# Mutating an antibody Fv against a YdhG-like domain-containing protein

The target is a YdhG-like domain-containing protein from Bacteroidota.

Target sequence: MSSKNVTDFIANLDHPFKKEFLELRKVILENIPNGNEHIKWNAPSYQINDTDFLTFKLMPPKNIQLVFHRGAKVKEMPKDKLIEDAFGLLKWAANDRAVATFNSMEEVENLKFQLIETINKWVKAL

Starting Fv, numbered sequentially along each chain: VH: QVQLQQSGPELVRPGVSVKISCKGSGHNFTDYTMHWVRQSHVKSLEWIGVIGGYTGYANYNQRFKGKATMTVDKSSSTAYLELARLTSEDSAIYYCSRGRGSETDPEGYWGQGTTLTVSS VL: DIMLTQSPLSLPVSLGDQASISCRSSQGLLRGDGNNALEWYLQKPGQSPKLLIYKASNRLSGVPDRFSGSGSGTDFILKISRVEAEDLGVYYCFQSLFMPFTFGGGTKLEIK

This is the structural model for those sequences.
């Protein structure tokens, strides 16, 4: 469910990778049926059960990135990476924070399956 | 111990459909993806596609779109490959293979193969 | 589609020989995580394929150290330092960077 604030954000978005962003947004929304969309950190962000777990990173405007995380509330750091990343999609910043990067529409299309599976694994691990 | 047990050999007439099964055990089926691969004398190993064990989302090699349909049954830990409008060119050994879960885990597990013979 | 070309198609050896198998990709196989999405499989007669090497150079646990994988970009090599009878069969390279995933055509390692 998208808020009016996200709709306004998209209407005003001037980004060289806007088409890629829109396709990734569609994939995310289709794969979080009980989730919510809102603006956090100046970009669309996605919640399951009041926990933000996936947030767009649109700056710098040279690609589109998706940040996988566990929200703002401090929790015990996992002993190992939160999920097994069999596809090599993620670059890890911490055991519970990782980034997927998309540099073109071709990459969005070619990594769509991997993204869907990664979202599912991350949500199950929350 | 991870095992993938496939259904037995099939001998069928052209024009019919067949459904091959692949039952996983020794692991949490829904945590993994399942790949389907065929092997023939003419074209050797061909990747058919992959399906998510939990999501049921499938990605098909374009060469098999309309020919192959992949499904999963989470409750029985079983993946299925259905092949339609069979011709003699579909005669091959069909394998399921579980997607790998980590960088160091021996998770490249394969089923034993299902031989399909399409004979007029 | 990413094409993988293996050479040679057949590699006759004597036991104890060194063997070298090439896999050339039509495009680079580097993933976003910095690893090459290239695997090597061995299929022994009457068996399903078995994984030997992943990420171009990482041996799967239990694979003897006489097997080594190397290369990056588009050119990859599997080496066997001292061939044993159990190493005979068909070797395939496989890319898992972009769907559809693809196999090389195979290299048959066989006795002279």
């Amino acid at each position: 469910m998208s808020s009016k604030n996200v709709t306004d954000f998209i209407a005003n978005l001037d980004h060289p990778f806007k088409k890629e962003f829109l396709e990734l947004r569609k994939v995310i929304l289709e794969n979080i049926p009980n989730g919510n969309e809102h603006i956090k950190w100046n970009a669309p962000s996605y919640q399951i059960n009041d926990t933000d777990f996936l947030t767009f990173k649109l700056m710098p405007p040279k690609n589109i990135q998706l940040v996988f995380h566990r929200g703002a509330k401090v929790k015990e750091m996992p002993k190992d990476k939160l999920i097994e990343d069999a596809f090599g999609l993620l670059k890890w910043a911490a055991n519970d924070r990782a980034v997927a990067t998309f540099n073109s529409m071709e990459e969005v299309e070619n990594l769509k399956f991997q993204l869907i599976e990664t979202i599912n694994k991350w949500v199950k691990a929350l | 111990q991870v095992q993938l047990q496939q259904s037995g050999p099939e001998l069928v007439r052209p024009g019919v459909s067949v459904k091959i099964s692949c039952k996983g055990s020794g692991h949490n089926f829904t945590d993994y993806t399942m790949h389907w691969v065929r092997q023939s004398h003419v074209k050797s190993l061909e990747w058919i596609g992959v399906i998510g064990g939990y999501t049921g989302y499938a990605n098909y090699n374009q060469r098999f779109k309309g020919k192959a349909t992949m499904t999963v049954d989470k409750s029985s830990s079983t993946a299925y490959l259905e092949l339609a409008r069979l011709t003699s060119e579909d005669s091959a050994i069909y394998y399921c293979s579980r997607g790998r879960g980590s960088e160091t885990d021996p998770e490249g597990y394969w089923g034993q193969g299902t031989t399909l013979t399409v004979s007029s | 589609d990413i094409m993988l070309t293996q050479s040679p198609l057949s590699l006759p050896v004597s036991l104890g020989d060194q063997a070298s198998i090439s896999c050339r990709s039509s495009q680079g196989l580097l993933r976003g995580d910095g690893n090459n999405a290239l695997e090597w499989y061995l299929q022994k007669p009457g068996q399903s394929p078995k994984l030997l090497i992943y990420k171009a150079s990482n041996r799967l646990s239990g694979v003897p150290d006489r097997f080594s994988g190397s290369g990056s970009g588009t050119d990859f090599i599997l080496k066997i330092s001292r061939v044993e009878a159990e190493d005979l069969g068909v070797y395939y390279c496989f890319q898992s960077l972009f769907m559809p995933f693809t196999f090389g055509g195979g290299t048959k390692l066989e006795i002279k």

Nothing here is measured in a lab, so every structure and every effect on binding is a computed prediction.

## Step 1: heavy-chain p.Ser102Ile

Heavy-chain Ser102, in CDR-H3, rests against Glu84 in a target loop. Predicted affinity following p.Ser102Ile turns out essentially unchanged, so the starting design remains the current lead.

The isoleucine touches target Phe87 and Gln114 and forms a backbone hydrogen bond with Ala86, while heavy-chain Arg100 gains a salt bridge to target Glu84. However, light-chain Arg31 and Asp33 lose their contacts with that loop, so gains and losses may cancel.

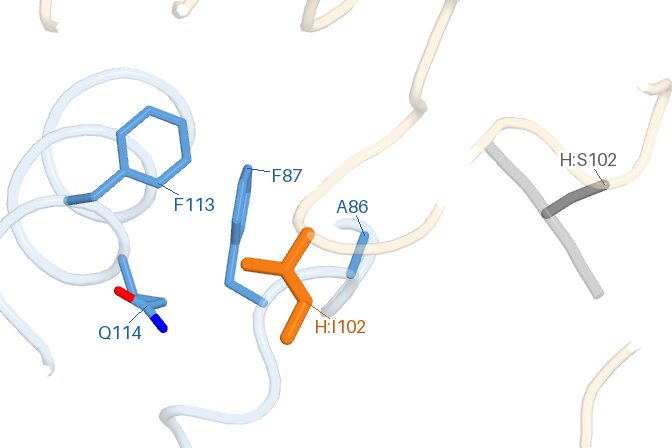
Heavy-chain p.Ser102Ile near target Ala86, Phe87, Phe113 and Gln114, with the old binder overlaid on the new pose (old side chain gray, new one orange, target residues blue). Here and below, any dashes link polar atoms that lie close in one sampled model; the discussion ignores those that don't recur across predictions.

## Step 2: heavy-chain p.Gly101Val

Heavy-chain Gly101, also in CDR-H3, only grazes target Glu84 and Ala86. Relative to the current lead, p.Gly101Val gives a binder predicted to be equivalent, and it is not kept.

Valine settles against Glu84, but a small hydrophobic group probably gains little beside a charged loop residue.

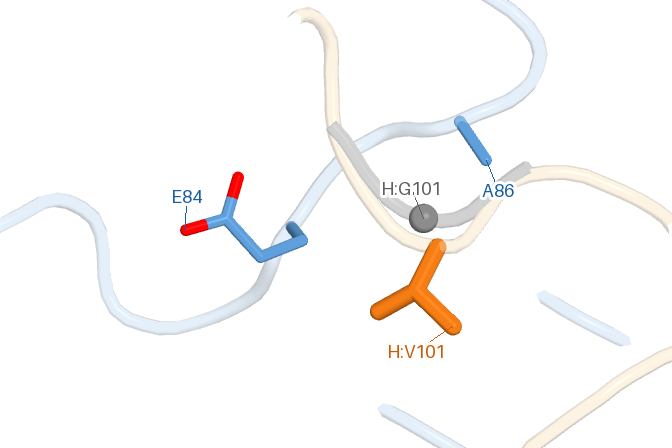
Heavy-chain p.Gly101Val with target Glu84 and Ala86.

## Step 3: heavy-chain p.Pro106Gly and light-chain p.Gly32Arg

Heavy-chain Pro106 in CDR-H3 has no stable contact with the target, and light-chain Gly32 in CDR-L1 just brushes target Gly88. Computed against the current lead, the pair is positive for binding, and both mutations are carried forward.

The arginine lies along target Leu89, hydrogen-bonds to the backbone of Thr101 in a strand, and forms a salt bridge with helical Glu107. Its length and charge plausibly let it bridge these features. Heavy-chain Gly106 makes no lasting contact but could alter the flexibility of CDR-H3, so neither mutation can take sole credit.

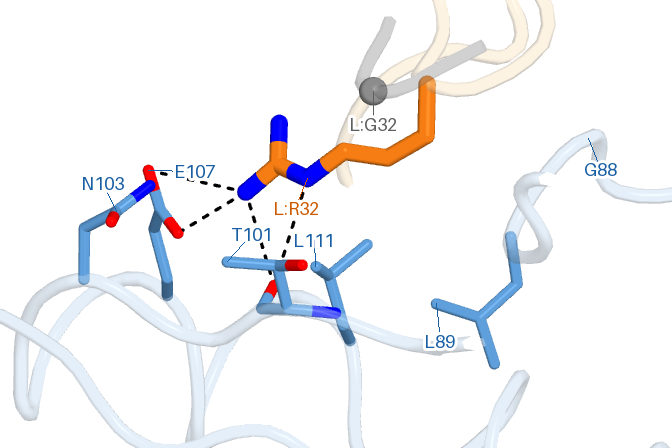
Light-chain p.Gly32Arg among target Gly88, Leu89, Thr101, Asn103, Glu107 and Leu111.

## Step 4: heavy-chain p.Gly101Thr

In the current lead, the backbone of heavy-chain Gly101 hydrogen-bonds to target Lys121. With p.Gly101Thr, modelled binding is unaffected, and glycine stays.

Threonine loses that bond and only skims target Glu84, Ala86 and Lys121, while heavy-chain Tyr54 picks up contact with target Lys124. As with valine, a small branched side chain seems to fit without adding anything useful.

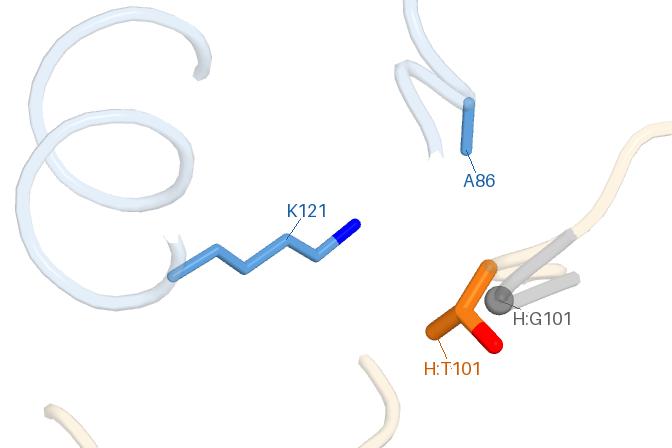
Heavy-chain p.Gly101Thr with target Ala86 and Lys121.

## Step 5: heavy-chain p.Ser102Arg

Heavy-chain Ser102 still sits against target Glu84. The p.Ser102Arg binder is expected to grip the target about as firmly as the current lead, which stays in place.

An arginine near a glutamate could form a salt bridge, but this one hardly reaches Glu84. Opposite charges presumably help only when the geometry brings them together.

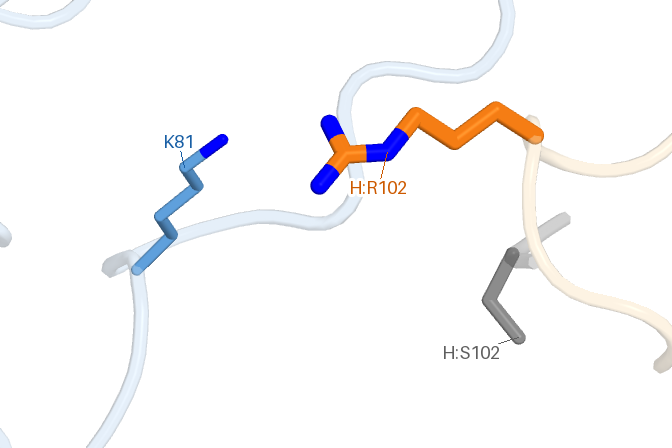
Heavy-chain p.Ser102Arg with target Lys81, the old binder overlaid on the new pose.

## Step 6: light-chain p.Asp33Asn

Light-chain Asp33, in CDR-L1, leans on target Gly88. Predicted affinity after p.Asp33Asn comes out about the same, so aspartate is retained.

Asparagine makes only glancing contact with target Gly88 and Leu90. Nearby, light-chain Arg31 trades its contact with Gly88 for a hydrogen bond to the backbone of target Phe87. The negative charge at light-chain position 33 appears dispensable.

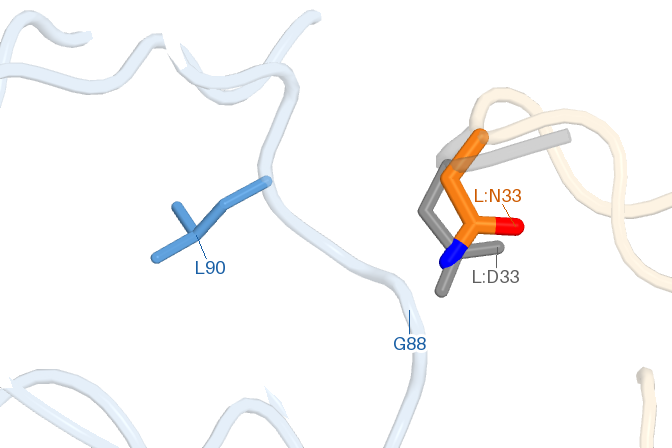
Light-chain p.Asp33Asn with target Gly88 and Leu90.

## Step 7: heavy-chain p.Tyr54Asp

Heavy-chain Tyr54, in CDR-H2, lies against Asn120 on a target helix. Relative to the current lead, p.Tyr54Asp makes a better predicted binder, and it is carried forward.

Aspartate hydrogen-bonds to Asn120 and forms a salt bridge with target Lys124, and neighboring heavy-chain Thr55 now nestles against target Glu117. A short acid suits this polar patch, but the benefit could come from removing the bulky ring rather than from the new bonds.

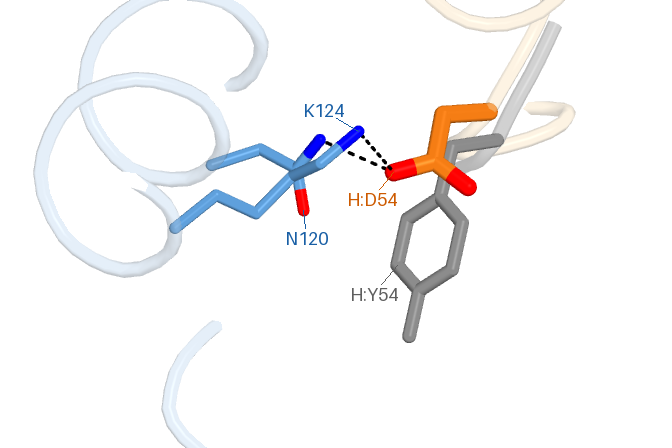
Heavy-chain p.Tyr54Asp with target Asn120 and Lys124.

## Step 8: light-chain p.Arg32Tyr

Light-chain Arg32 hydrogen-bonds to the backbone of target Thr101 and pairs with target Glu107. Computed against the current lead, p.Arg32Tyr is negative for binding, so arginine stays.

Tyrosine touches Thr101 and makes a backbone hydrogen bond with target Gly88, but the arginine's polar interactions are gone. This suggests that the site rewards a long, positively charged hydrogen-bond donor over bulk alone.

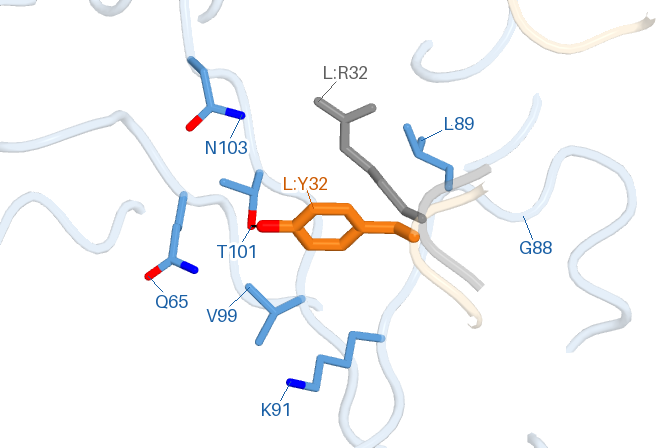
Light-chain p.Arg32Tyr among target Gln65, Gly88, Leu89, Lys91, Val99, Thr101 and Asn103.

## Step 9: heavy-chain p.Tyr57Lys and p.Ser102Phe

Heavy-chain Tyr57 in CDR-H2 covers target Phe113 and Ile116, and heavy-chain Ser102 contacts target Glu84. With p.Tyr57Lys and p.Ser102Phe together, predicted binding suffers, and both are dropped.

Lysine keeps the Ile116 contact but loses Phe113, and the new phenylalanine finds no consistent partner. Since heavy-chain position 102 tolerates isoleucine and arginine, taking an aromatic ring off a hydrophobic patch is the likelier cause, though neither mutation is tested alone.

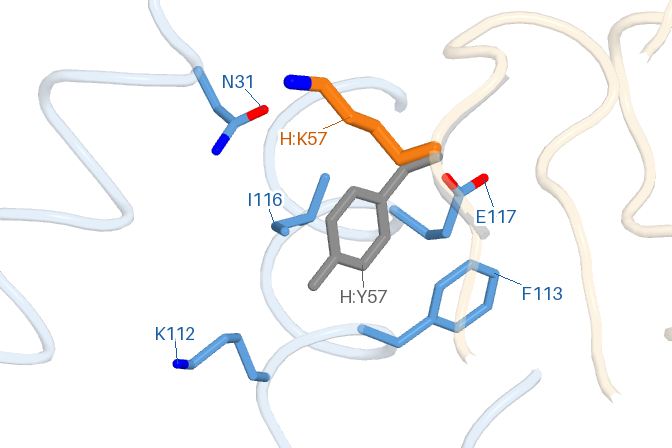
Heavy-chain p.Tyr57Lys among target Asn31, Lys112, Phe113, Ile116 and Glu117.

## Step 10: heavy-chain p.Gly52Leu and p.Asn59Met

In CDR-H2, heavy-chain Gly52 lies just within reach of target Phe113 and Glu117, while heavy-chain Asn59 rests on Phe113. The double mutant is predicted to grip the target far less firmly than the current lead, and it is discarded.

Leucine presses against Phe113 and Glu117, and methionine keeps the Phe113 contact. But heavy-chain Asp54 loses its hydrogen bond to target Asn120, and heavy-chain Thr55 lets go of Glu117. Light-chain Arg31 and Arg32 gain hydrogen bonds to the target's loop backbone, while light-chain Asp33 ends up near the like-charged target Asp85.

Extra bulk at the glycine may push CDR-H2 out of place, although the methionine could also contribute.

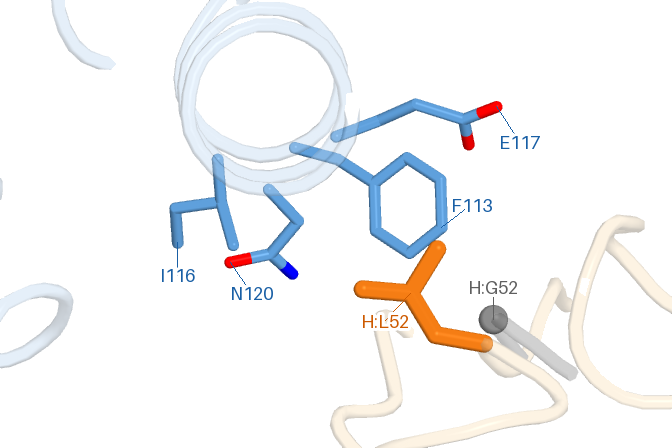
Heavy-chain p.Gly52Leu with target Phe113, Ile116, Glu117 and Asn120.

## Step 11: light-chain p.Met99Tyr

Light-chain Met99, in CDR-L3, touches target Phe113. Modelled affinity following p.Met99Tyr turns out unchanged, and the current lead stands.

Tyrosine spreads across target Asn110, Phe113 and Gln114, and its backbone hydrogen-bonds to Asn110, as does that of light-chain Leu97. Heavy-chain Arg100 also meets target Glu84. The added contacts do not explain the flat result.

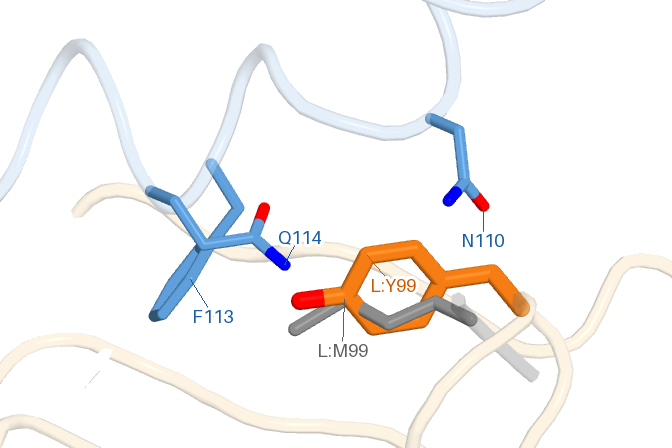
Light-chain p.Met99Tyr with target Asn110, Phe113 and Gln114.

## Step 12: light-chain p.Met99Thr

The same light-chain Met99, lying against target Phe113, now becomes threonine. Compared with the current lead, p.Met99Thr gives a better predicted binder, and it is kept.

Threonine gives up Phe113 and hydrogen-bonds to the backbone of target Asn110 through both its own backbone and its hydroxyl. Light-chain Leu97, Arg31 and Arg32 gain hydrogen bonds to target Gln114, Phe87 and Gly88, respectively. A short polar side chain may let the light chain seat more snugly than methionine or tyrosine does.

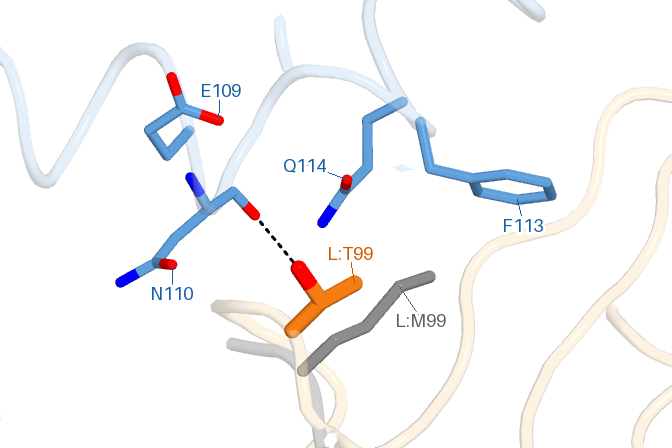
Light-chain p.Met99Thr with target Glu109, Asn110, Phe113 and Gln114.

## Step 13: light-chain p.Leu97Val

Light-chain Leu97, in CDR-L3, hydrogen-bonds to target Gln114 through its backbone. Computed against the current lead, p.Leu97Val is flat for binding, so leucine remains.

Valine preserves the bond, though light-chain Phe98 loses touch with target Glu107. The swap probably matters little because this position works through its main chain.

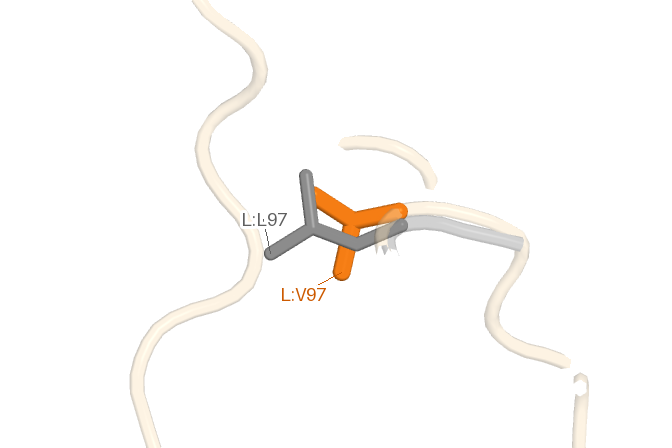
Light-chain p.Leu97Val, with no target residue close enough to be drawn.

## Step 14: heavy-chain p.Asp54Gly

Heavy-chain Asp54 has a hydrogen bond to target Asn120 and a salt bridge to Lys124. With p.Asp54Gly, predicted binding is unaffected, and the current lead keeps its aspartate.

Glycine has no persistent target contact, yet does about as well. The gain in step 7 therefore probably owes more to removing tyrosine than to adding a charge. A salt bridge can look convincing and contribute little, because water competes for both partners.

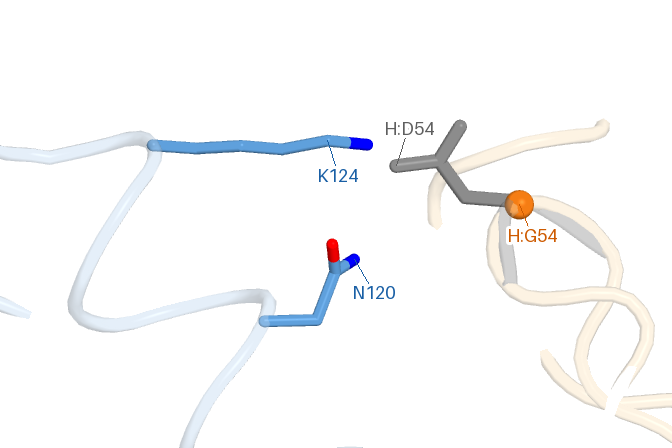
Heavy-chain p.Asp54Gly with target Asn120 and Lys124.

## Step 15: light-chain p.Arg31Met

Light-chain Arg31, in CDR-L1, hydrogen-bonds to the backbone of target Ala86 and Phe87 and lies along Phe87 and Gly88. The p.Arg31Met binder is expected to hold the target just as firmly as the current lead, and the mutation is not adopted.

Methionine retains only the Gly88 contact. This arginine's hydrogen bonds apparently add little, perhaps because water can satisfy the loop backbone equally well.

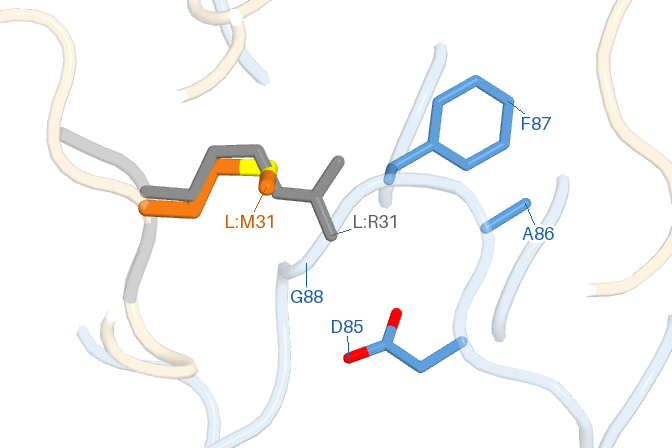
Light-chain p.Arg31Met with target Asp85, Ala86, Phe87 and Gly88.

## Step 16: heavy-chain p.Thr55Ser and light-chain p.Phe98Ile

Heavy-chain Thr55 in CDR-H2 hydrogen-bonds to target Glu117 and sits against it and Asn120. Light-chain Phe98 in CDR-L3 covers target Glu107, Asn110 and Leu111. Predicted affinity following both mutations turns out much lower, and neither is kept.

Serine preserves the hydrogen bond but loses the close packing, and isoleucine reaches only Asn110. A new contact between heavy-chain Arg100 and target Ala86 does not compensate. Both trimmed side chains likely leave gaps, but their shares of the loss cannot be separated.

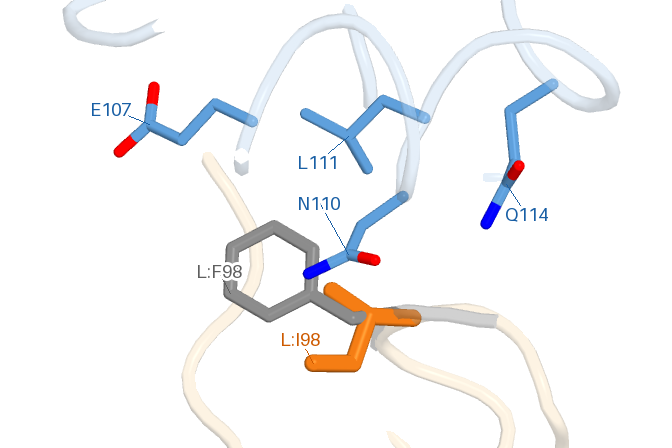
Light-chain p.Phe98Ile with target Glu107, Asn110, Leu111 and Gln114.

## The resulting design and what the target wants

The best design comes from step 12 and carries heavy-chain p.Tyr54Asp and p.Pro106Gly with light-chain p.Gly32Arg and p.Met99Thr. It is predicted to bind far better than the starting Fv, with a confidently modelled interface.

Final sequence: VH: QVQLQQSGPELVRPGVSVKISCKGSGHNFTDYTMHWVRQSHVKSLEWIGVIGGDTGYANYNQRFKGKATMTVDKSSSTAYLELARLTSEDSAIYYCSRGRGSETDGEGYWGQGTTLTVSS VL: DIMLTQSPLSLPVSLGDQASISCRSSQGLLRRDGNNALEWYLQKPGQSPKLLIYKASNRLSGVPDRFSGSGSGTDFILKISRVEAEDLGVYYCFQSLFTPFTFGGGTKLEIK

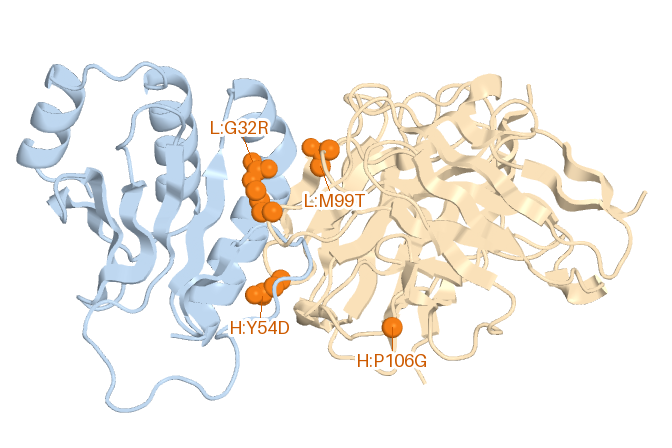
The whole final complex, with the target pale blue, the binder pale orange and the side chains that differ from the start as orange spheres.

The interface centers on the target's helical surface from Glu107 to Lys124, with heavy-chain Thr33, Val50, Tyr57 and Asn59 gathered around target Phe113. The predictions favor a long, positive side chain at light-chain position 32, reaching target Thr101 and Glu107, and a small hydrogen-bond donor at light-chain position 99, facing the backbone of target Asn110. At heavy-chain position 54, they favor something small, charged or not.

On evidence from paired mutations only, they also favor keeping the aromatic rings of heavy-chain Tyr57 and light-chain Phe98, along with heavy-chain Gly52, Thr55 and Asn59. Heavy-chain positions 101 and 102 and light-chain positions 31, 33 and 97 tolerate the single mutations tried, without predicted gain.

The changes to avoid, by these predictions, are trading away the charge of light-chain Arg32, crowding CDR-H2 against the helix, and trimming side chains that cover target Leu111, Ile116 and Glu117.